# Designing a nanobody against a site-specific integrase

The target is a site-specific integrase from Streptosporangiaceae, possibly a single domain of it: MRGVRSPEVTAKIARHLQRFATWLADGLGHDRLSAVTPREVAAWRDHLAAAGNRGRDRRAAPMAAATVNNHLAHVSALFTWITAHAPDGLLRHGDPTKRVTLLPLAAP

The starting nanobody, numbered sequentially along its chain: DVQLVESGGGLVQPGGSLRLSCAASESISSFLMMAWYRQGPGEQRELVAVIFFLGLTNYADSVKGRFTISRDNAKNMVYLLMSNLRPEDTAVYYCNRSRRSPWGQGTQVTVSS

Backbone model:
Amino acid sequence: MRGVRSPEVTAKIARHLQRFATWLADGLGHDRLSAVTPREVAAWRDHLAAAGNRGRDRRAAPMAAATVNNHLAHVSALFTWITAHAPDGLLRHGDPTKRVTLLPLAAP
Amino acid sequence: DVQLVESGGGLVQPGGSLRLSCAASESISSFLMMAWYRQGPGEQRELVAVIFFLGLTNYADSVKGRFTISRDNAKNMVYLLMSNLRPEDTAVYYCNRSRRSPWGQGTQVTVSS
Repeated sequence: MRGVRSPEVTAKIARHLQRFATWLADGLGHDRLSAVTPREVAAWRDHLAAAGNRGRDRRAAPMAAATVNNHLAHVSALFTWITAHAPDGLLRHGDPTKRVTLLPLAAP
Repeated sequence: DVQLVESGGGLVQPGGSLRLSCAASESISSFLMMAWYRQGPGEQRELVAVIFFLGLTNYADSVKGRFTISRDNAKNMVYLLMSNLRPEDTAVYYCNRSRRSPWGQGTQVTVSS
């Protein structure tokens, strides 16, 4: 369903990807998607886990692991789409999300 | 190094329109984002508009509904269409890829009656 739908990004996916891109550009100084590394995607995961719900002076609860993993799933979906539809060679290092470990979920 | 050159500024009456241009020296198709910033007299530089790699956009509250950011990857250009301009929009406008990239000279926009 999703494989040919790059212009049809839902509002939630769009918010997650915009947050990722802003963090890369302003936080790490990245200027191109093609240079993103697995280490940087893992750093995004860890950033979200540590401070992902904070945007105010009030102390917020940490972002749940399932929510962090959902952010990662959307980044992975972006790179899957790029691999399938973008010009060959755009990703210098292939899909940077393939080797990134998800956060463990709490046992029931 | 990618060089970015701003142009299109000028003197315009309140309510008027201008289109700013940002010419890049290299392909912009894979940039994570391109953004317009502005700096008024005695003020800090502030983000005005951003366009992300899939064409997603975001705007400062003060310009929403009046300004439109766009890009043309084939021409390596980013634009800012400014409508219904107000005196408080008077500033030097800059385009950039991130806050950490070098700044160009900018282009002056003056809104005055």

Every structure and effect on binding described here comes from computational prediction, and none has been measured.

1. The first variant carries L56N in CDR2, and predicted affinity rises. The leucine lay against target A14 and Q18, whereas the asparagine keeps only Q18. A small amide may suit that polar neighbour better, although no new hydrogen bond appears to confirm this. The variant becomes the baseline.

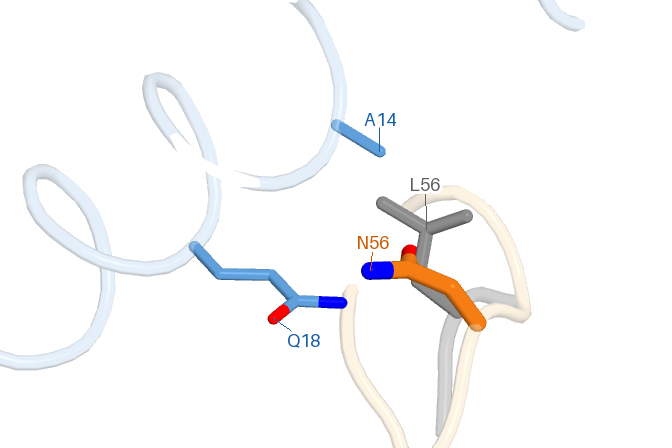
L56N beside target A14 and Q18, with the old side chain in gray, the new one in orange and target residues in blue. Here and below, any dashes link polar atoms that lie close in one sampled model; the description keeps to bonds found in a majority of the models.

2. Adding S29Y in CDR1 and T57I in CDR2 gives a better predicted binder. Neither original residue had a steady contact. The tyrosine now rests on target P87 and L90, nonpolar loop residues that suit an aromatic ring, while the isoleucine only grazes target Q18. Binder L32 lets go of target H30. The tyrosine is the more visible change, but we cannot divide the credit, and both swaps go forward.

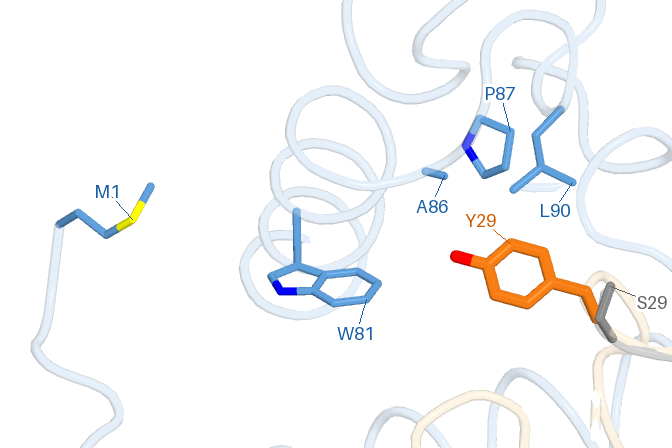
S29Y with target W81, A86, P87 and L90.

3. With F52A and F53Y together in CDR2, predicted binding is sharply reduced, and the model finds no reliable pose. Binder F52 had covered target Q18 and A21, and F53 sat in a hydrophobic patch formed by target L33, L78, W81 and I82. Removing one ring sacrifices packing, and adding a hydroxyl to the other may bury a polar group without a partner. Either could be responsible, and neither is kept.

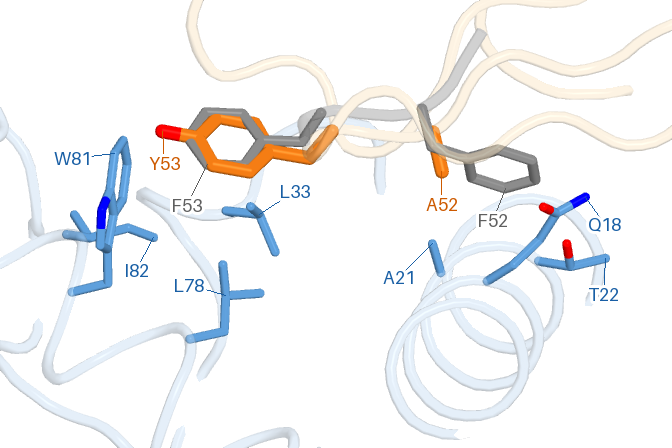
F52A and F53Y with target Q18, A21, L33, L78, W81 and I82.

4. Combining Y29S and F31L in CDR1 leaves predicted binding essentially unchanged. The serine gives up target P87 and L90, while the leucine lies against target D31 and R32 just as the phenylalanine did. Elsewhere, binder L32 gains target A21, R100 gains target L28, F53 loses target I82, and D1 approaches the like charge of target D31. Either Y29 contributes little in this pose or other changes offset its loss. The baseline stays.

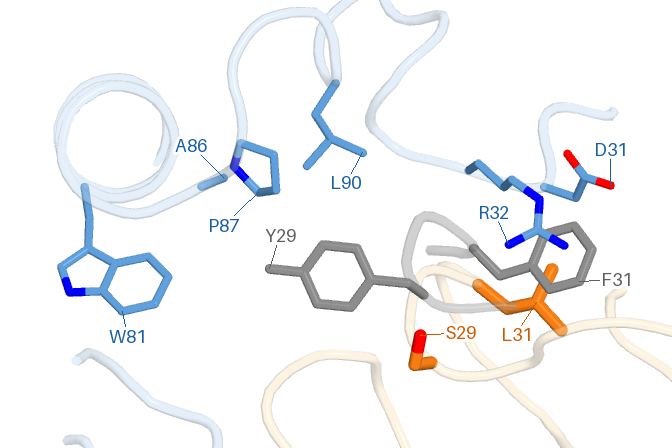
Y29S and F31L with target D31, R32, P87 and L90.

5. The single CDR1 swap L32Y makes the nanobody far less likely to bind, by the model. The leucine nestled against target L24, D31, R32 and L33, with its backbone hydrogen-bonded to that of D31. The tyrosine variant has no convincing pose. I would infer that, in this arrangement, there is too little room for a larger, rigid side chain. The leucine remains.

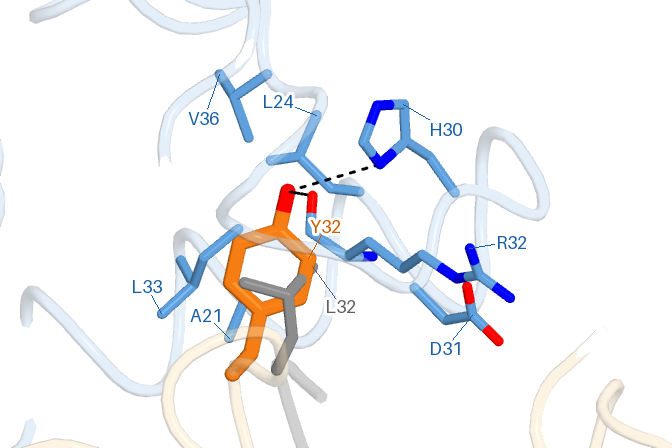
L32Y with target L24, D31, R32 and L33.

6. Next come L32H and N56L, and predicted affinity falls steeply, again with no dependable pose. Histidine puts a polar ring where binder L32 met target L24 and L33, and leucine at 56 undoes the favourable swap beside target Q18. Both are plausible liabilities, but this variant cannot separate them and is dropped.

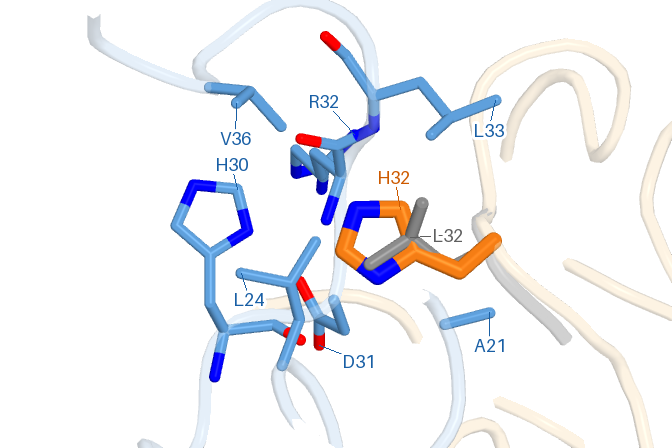
L32H with target L24, D31, R32 and L33.

7. F53L on its own improves predicted binding, and the nanobody shifts on the target. The phenylalanine touched target L33, L78, W81 and I82; the smaller leucine keeps only W81 and I82. Binder Y29 now reaches target W81 and hydrogen-bonds to the backbone of H85, and binder D1 forms a salt bridge with target R32. Binder S27 and S30 lose their hydrogen bonds to R32, and binder L32 leaves target L24. The gain probably comes from this reseating, with a side chain that is still hydrophobic but less bulky. This is the new baseline.

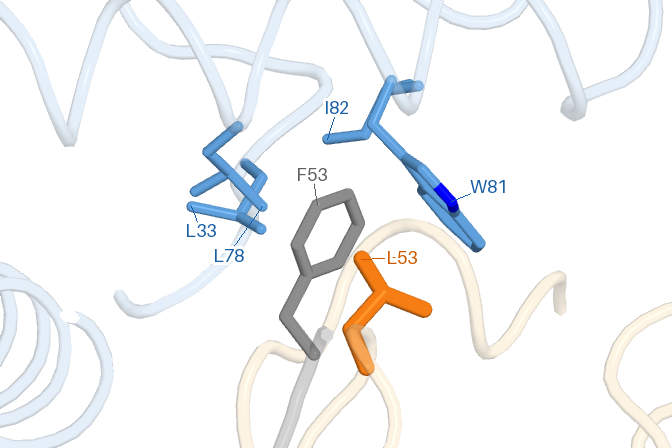
F53L with target L33, L78, W81 and I82, the old binder laid onto the new pose.

8. Pairing F31L with S98R in CDR3 yields a much poorer predicted binder. Binder F31 lay against target D31 and R32, and S98 brushed D31; neither replacement holds a steady contact. Also gone are the links from binder D1 to target R32, R100 to target D26, and S101 to target D31. An arginine near an aspartate looks attractive on paper, but no salt bridge forms. F31L was tolerated alongside Y29S in the earlier pose, which is not enough to pin the blame on S98R. Both are discarded.

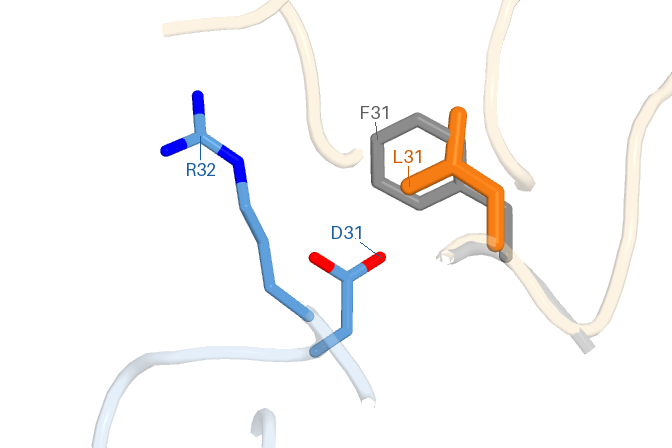
F31L beside target D31 and R32.

9. With Y29W, predicted affinity falls. Tryptophan covers the same target residues as tyrosine, namely W81, H85, A86, P87 and L90, but loses the hydrogen bond to the H85 backbone. Binder S30 picks up target R32 while R100 loses target A25. The larger ring finds no new partners and apparently costs a useful polar contact, so Y29 stays.

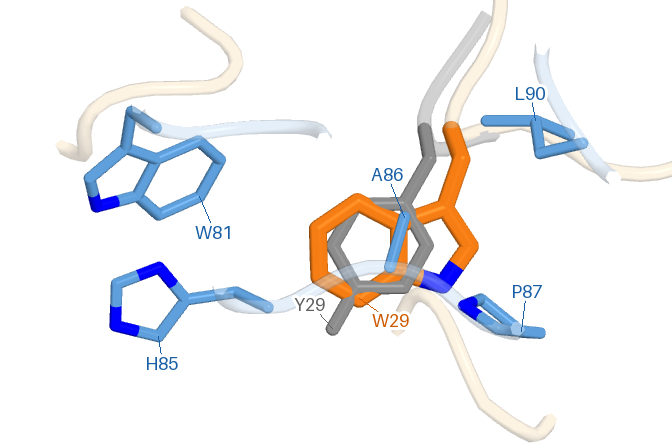
Y29W with target W81, H85, A86, P87 and L90.

10. Restoring two starting residues, through Y29S and N56L, greatly reduces predicted binding and leaves no trustworthy pose. Serine cannot replace the tyrosine's broad contact with the target from W81 to L90, whereas binder N56 was only skimming target T10 and A14. That suggests Y29 matters more since the shift, though the swap at 56 may contribute. The baseline holds.

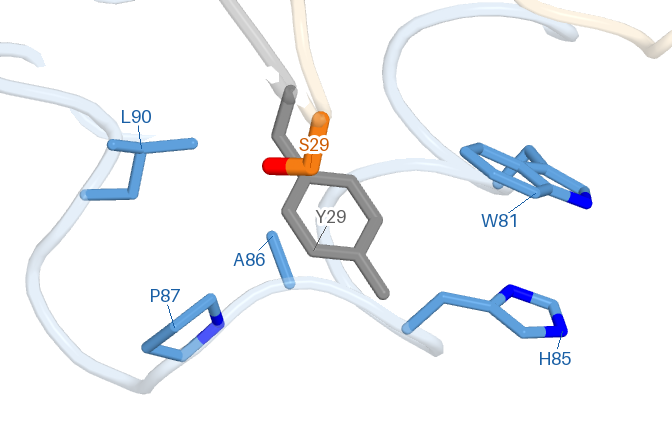
Y29S with target W81, H85, A86, P87 and L90, the variant laid onto the earlier design's pose.

11. R97S in CDR3 makes little difference to predicted affinity. The arginine formed a salt bridge with target D31 but also sat near the positive charge of target R32. Serine hydrogen-bonds to D31 instead, as does binder S98, while the contacts of binder D1 with target R32, R100 with target D26, and S101 with target D31 disappear. Lost attraction and relieved repulsion may roughly cancel. The baseline keeps R97.

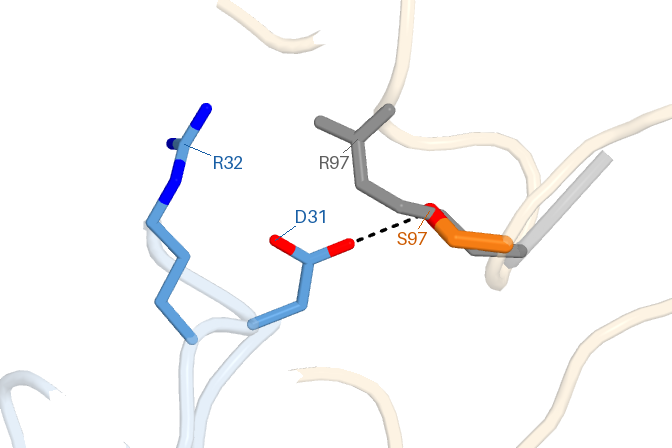
R97S beside target D31 and R32.

12. The variant with E26P in CDR1 and L53F is much less likely to bind, by the model. Proline removes the salt bridge from binder E26 to target R32 and could constrain the loop. The phenylalanine meets target L17, L78 and W81, where leucine met W81 and I82. Binder V2 gains target R32, but Y29 and S30 lose their hydrogen bonds to target H85 and S34, and F31 loses target D31. CDR1 seems to be loosened, by either swap or both, and neither is retained.

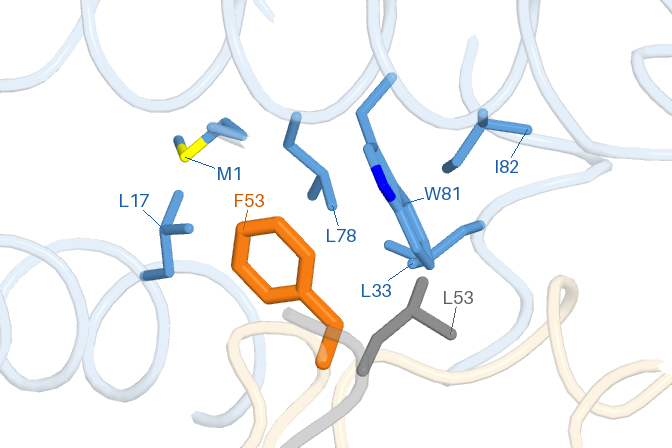
L53F with target L17, L33, L78, W81 and I82.

13. S27A and S30M, both in CDR1, bring a large drop in predicted affinity, with no credible pose. Binder S27 hardly touched target L90, but S30 paired backbone to backbone with target L33 and hydrogen-bonded to S34. Methionine has no hydroxyl and needs more room, making it the likelier culprit, though it was not tried alone. Both serines stay.

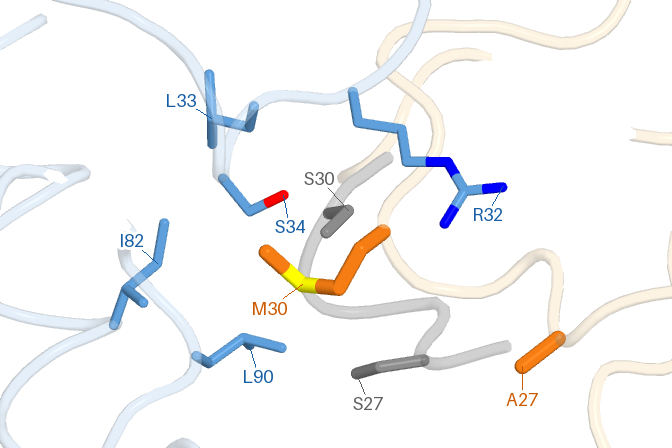
S27A and S30M with target R32, L33, S34 and L90.

14. L32Y is now applied to the current baseline, and predicted binding is improved. Since the shift, binder L32 has faced target L17, A21 and L78, and the tyrosine occupies that same nonpolar surface. Binder S30 gains a hydrogen bond to the backbone of target L33, while M33 eases off target Q18 and R100 off target D26. This very swap was strongly disfavoured in variant 5, and the only sequence difference is F53L. Presumably the new seating leaves room for the ring. The variant becomes the baseline.

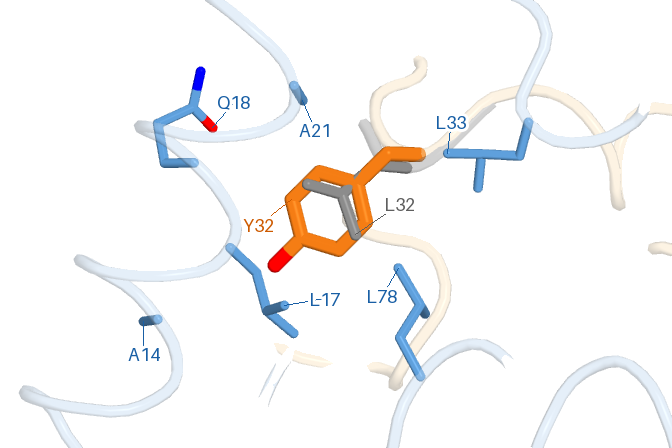
L32Y with target L17, A21 and L78.

15. Removing the hydroxyl with Y32F gives a poorer predicted binder. The ring keeps target L17 and A21 but trades L78 for Q18, and binder F31 loses target R32. The tyrosine shows no hydrogen bond to the target, so its advantage may lie in its reach or in how it positions the ring. Y32 is retained.

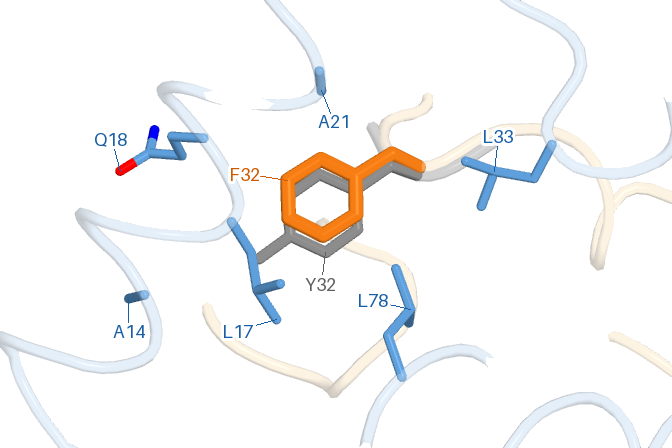
Y32F with target L17, Q18, A21 and L78.

16. After M33N in CDR1, predicted affinity falls a long way and the model cannot place the nanobody with confidence. The methionine made only glancing contact with target Q18, so the interface contacts do not explain this. It may support the nanobody's own loops, and it stays.

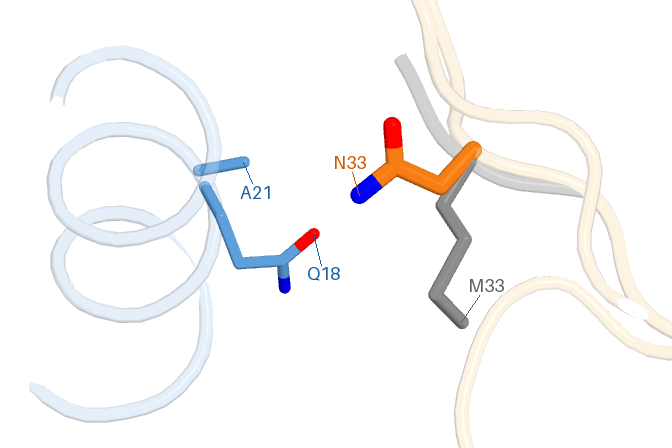
M33N near target Q18 and A21, the variant laid onto the earlier design's pose.

17. S98N leaves predicted binding about where it was. The serine brushed target D31, and the longer asparagine hydrogen-bonds to it. Such a bond may do little more than replace one to water. The baseline is unchanged.

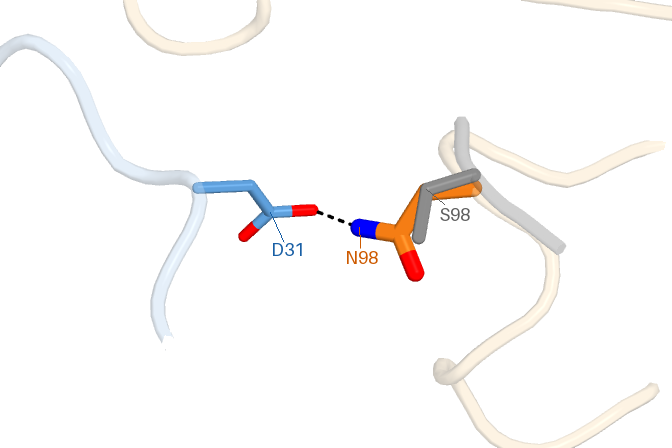
S98N beside target D31.

18. Together, E26W and G55L in CDR2 make a far poorer predicted binder, without a reliable pose. Tryptophan cannot maintain the salt bridge from binder E26 to target R32. Leucine adds bulk where binder G55 just touched target S6, and may strain a turn that needs glycine. The effects cannot be separated, and neither swap is kept.

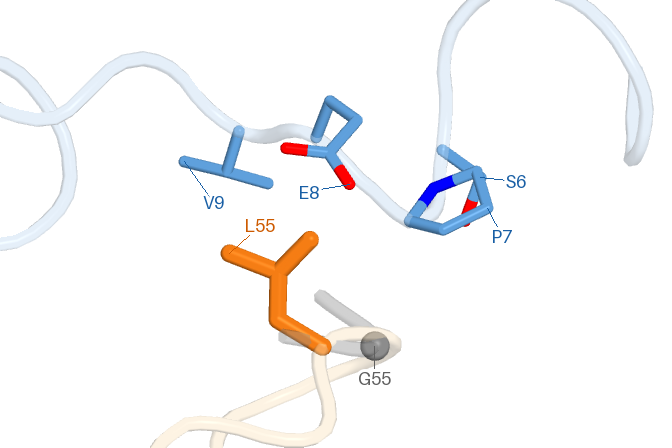
G55L with target S6, P7, E8 and V9.

The best design is variant 14, which carries S29Y, L32Y, F53L, L56N and T57I. It has a confidently modelled interface and is a far better predicted binder than the starting nanobody.

Its sequence is: DVQLVESGGGLVQPGGSLRLSCAASESIYSFYMMAWYRQGPGEQRELVAVIFLLGNINYADSVKGRFTISRDNAKNMVYLLMSNLRPEDTAVYYCNRSRRSPWGQGTQVTVSS

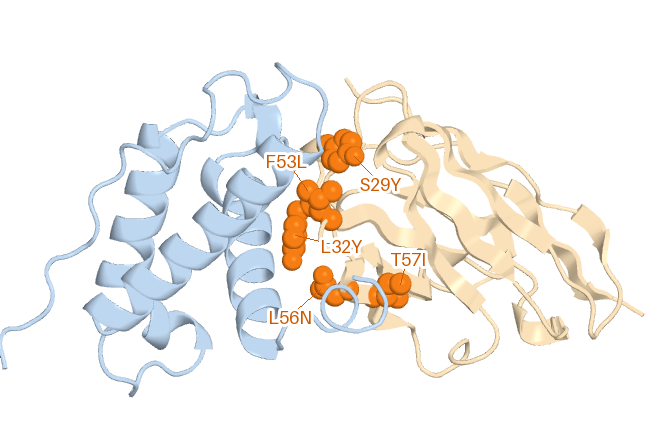
The final complex, with the target in pale blue, the binder in pale orange and side chains that differ from the start as orange spheres.

The predictions favour a binder that covers the target's hydrophobic helical surface with carefully sized side chains. Tyrosine at binder position 32 lies on target L17, A21 and L78, and is preferred to leucine or phenylalanine once position 53 is leucine. That leucine and binder L54 cover target L78, W81 and I82 between them. Position 29 favours tyrosine over tryptophan, probably because it both packs on target W81 through P87 and hydrogen-bonds to the H85 backbone.

Around this core, the favoured design has a small hydroxyl-bearing S30 against target L33 and S34, an acidic E26 opposite target R32, and F31 lying over target D31 and R32. Binder F52 meets target Q18, and R100 forms a salt bridge with target D26. The evidence for keeping residues 26, 30, 31 and 52 comes only from paired swaps, and R100 was never varied. Position 56 prefers asparagine to leucine where tested alone, while serine at 97 and asparagine at 98 are each tolerated near target D31.

The predictions argue against extra bulk at binder positions 29 and 53, against replacing M33 with asparagine despite its scant contact, and, less certainly, against large residues at 30 and 55. They also caution against carrying a verdict from one pose to another, since the side chain that position 32 prefers depends on how the nanobody is seated.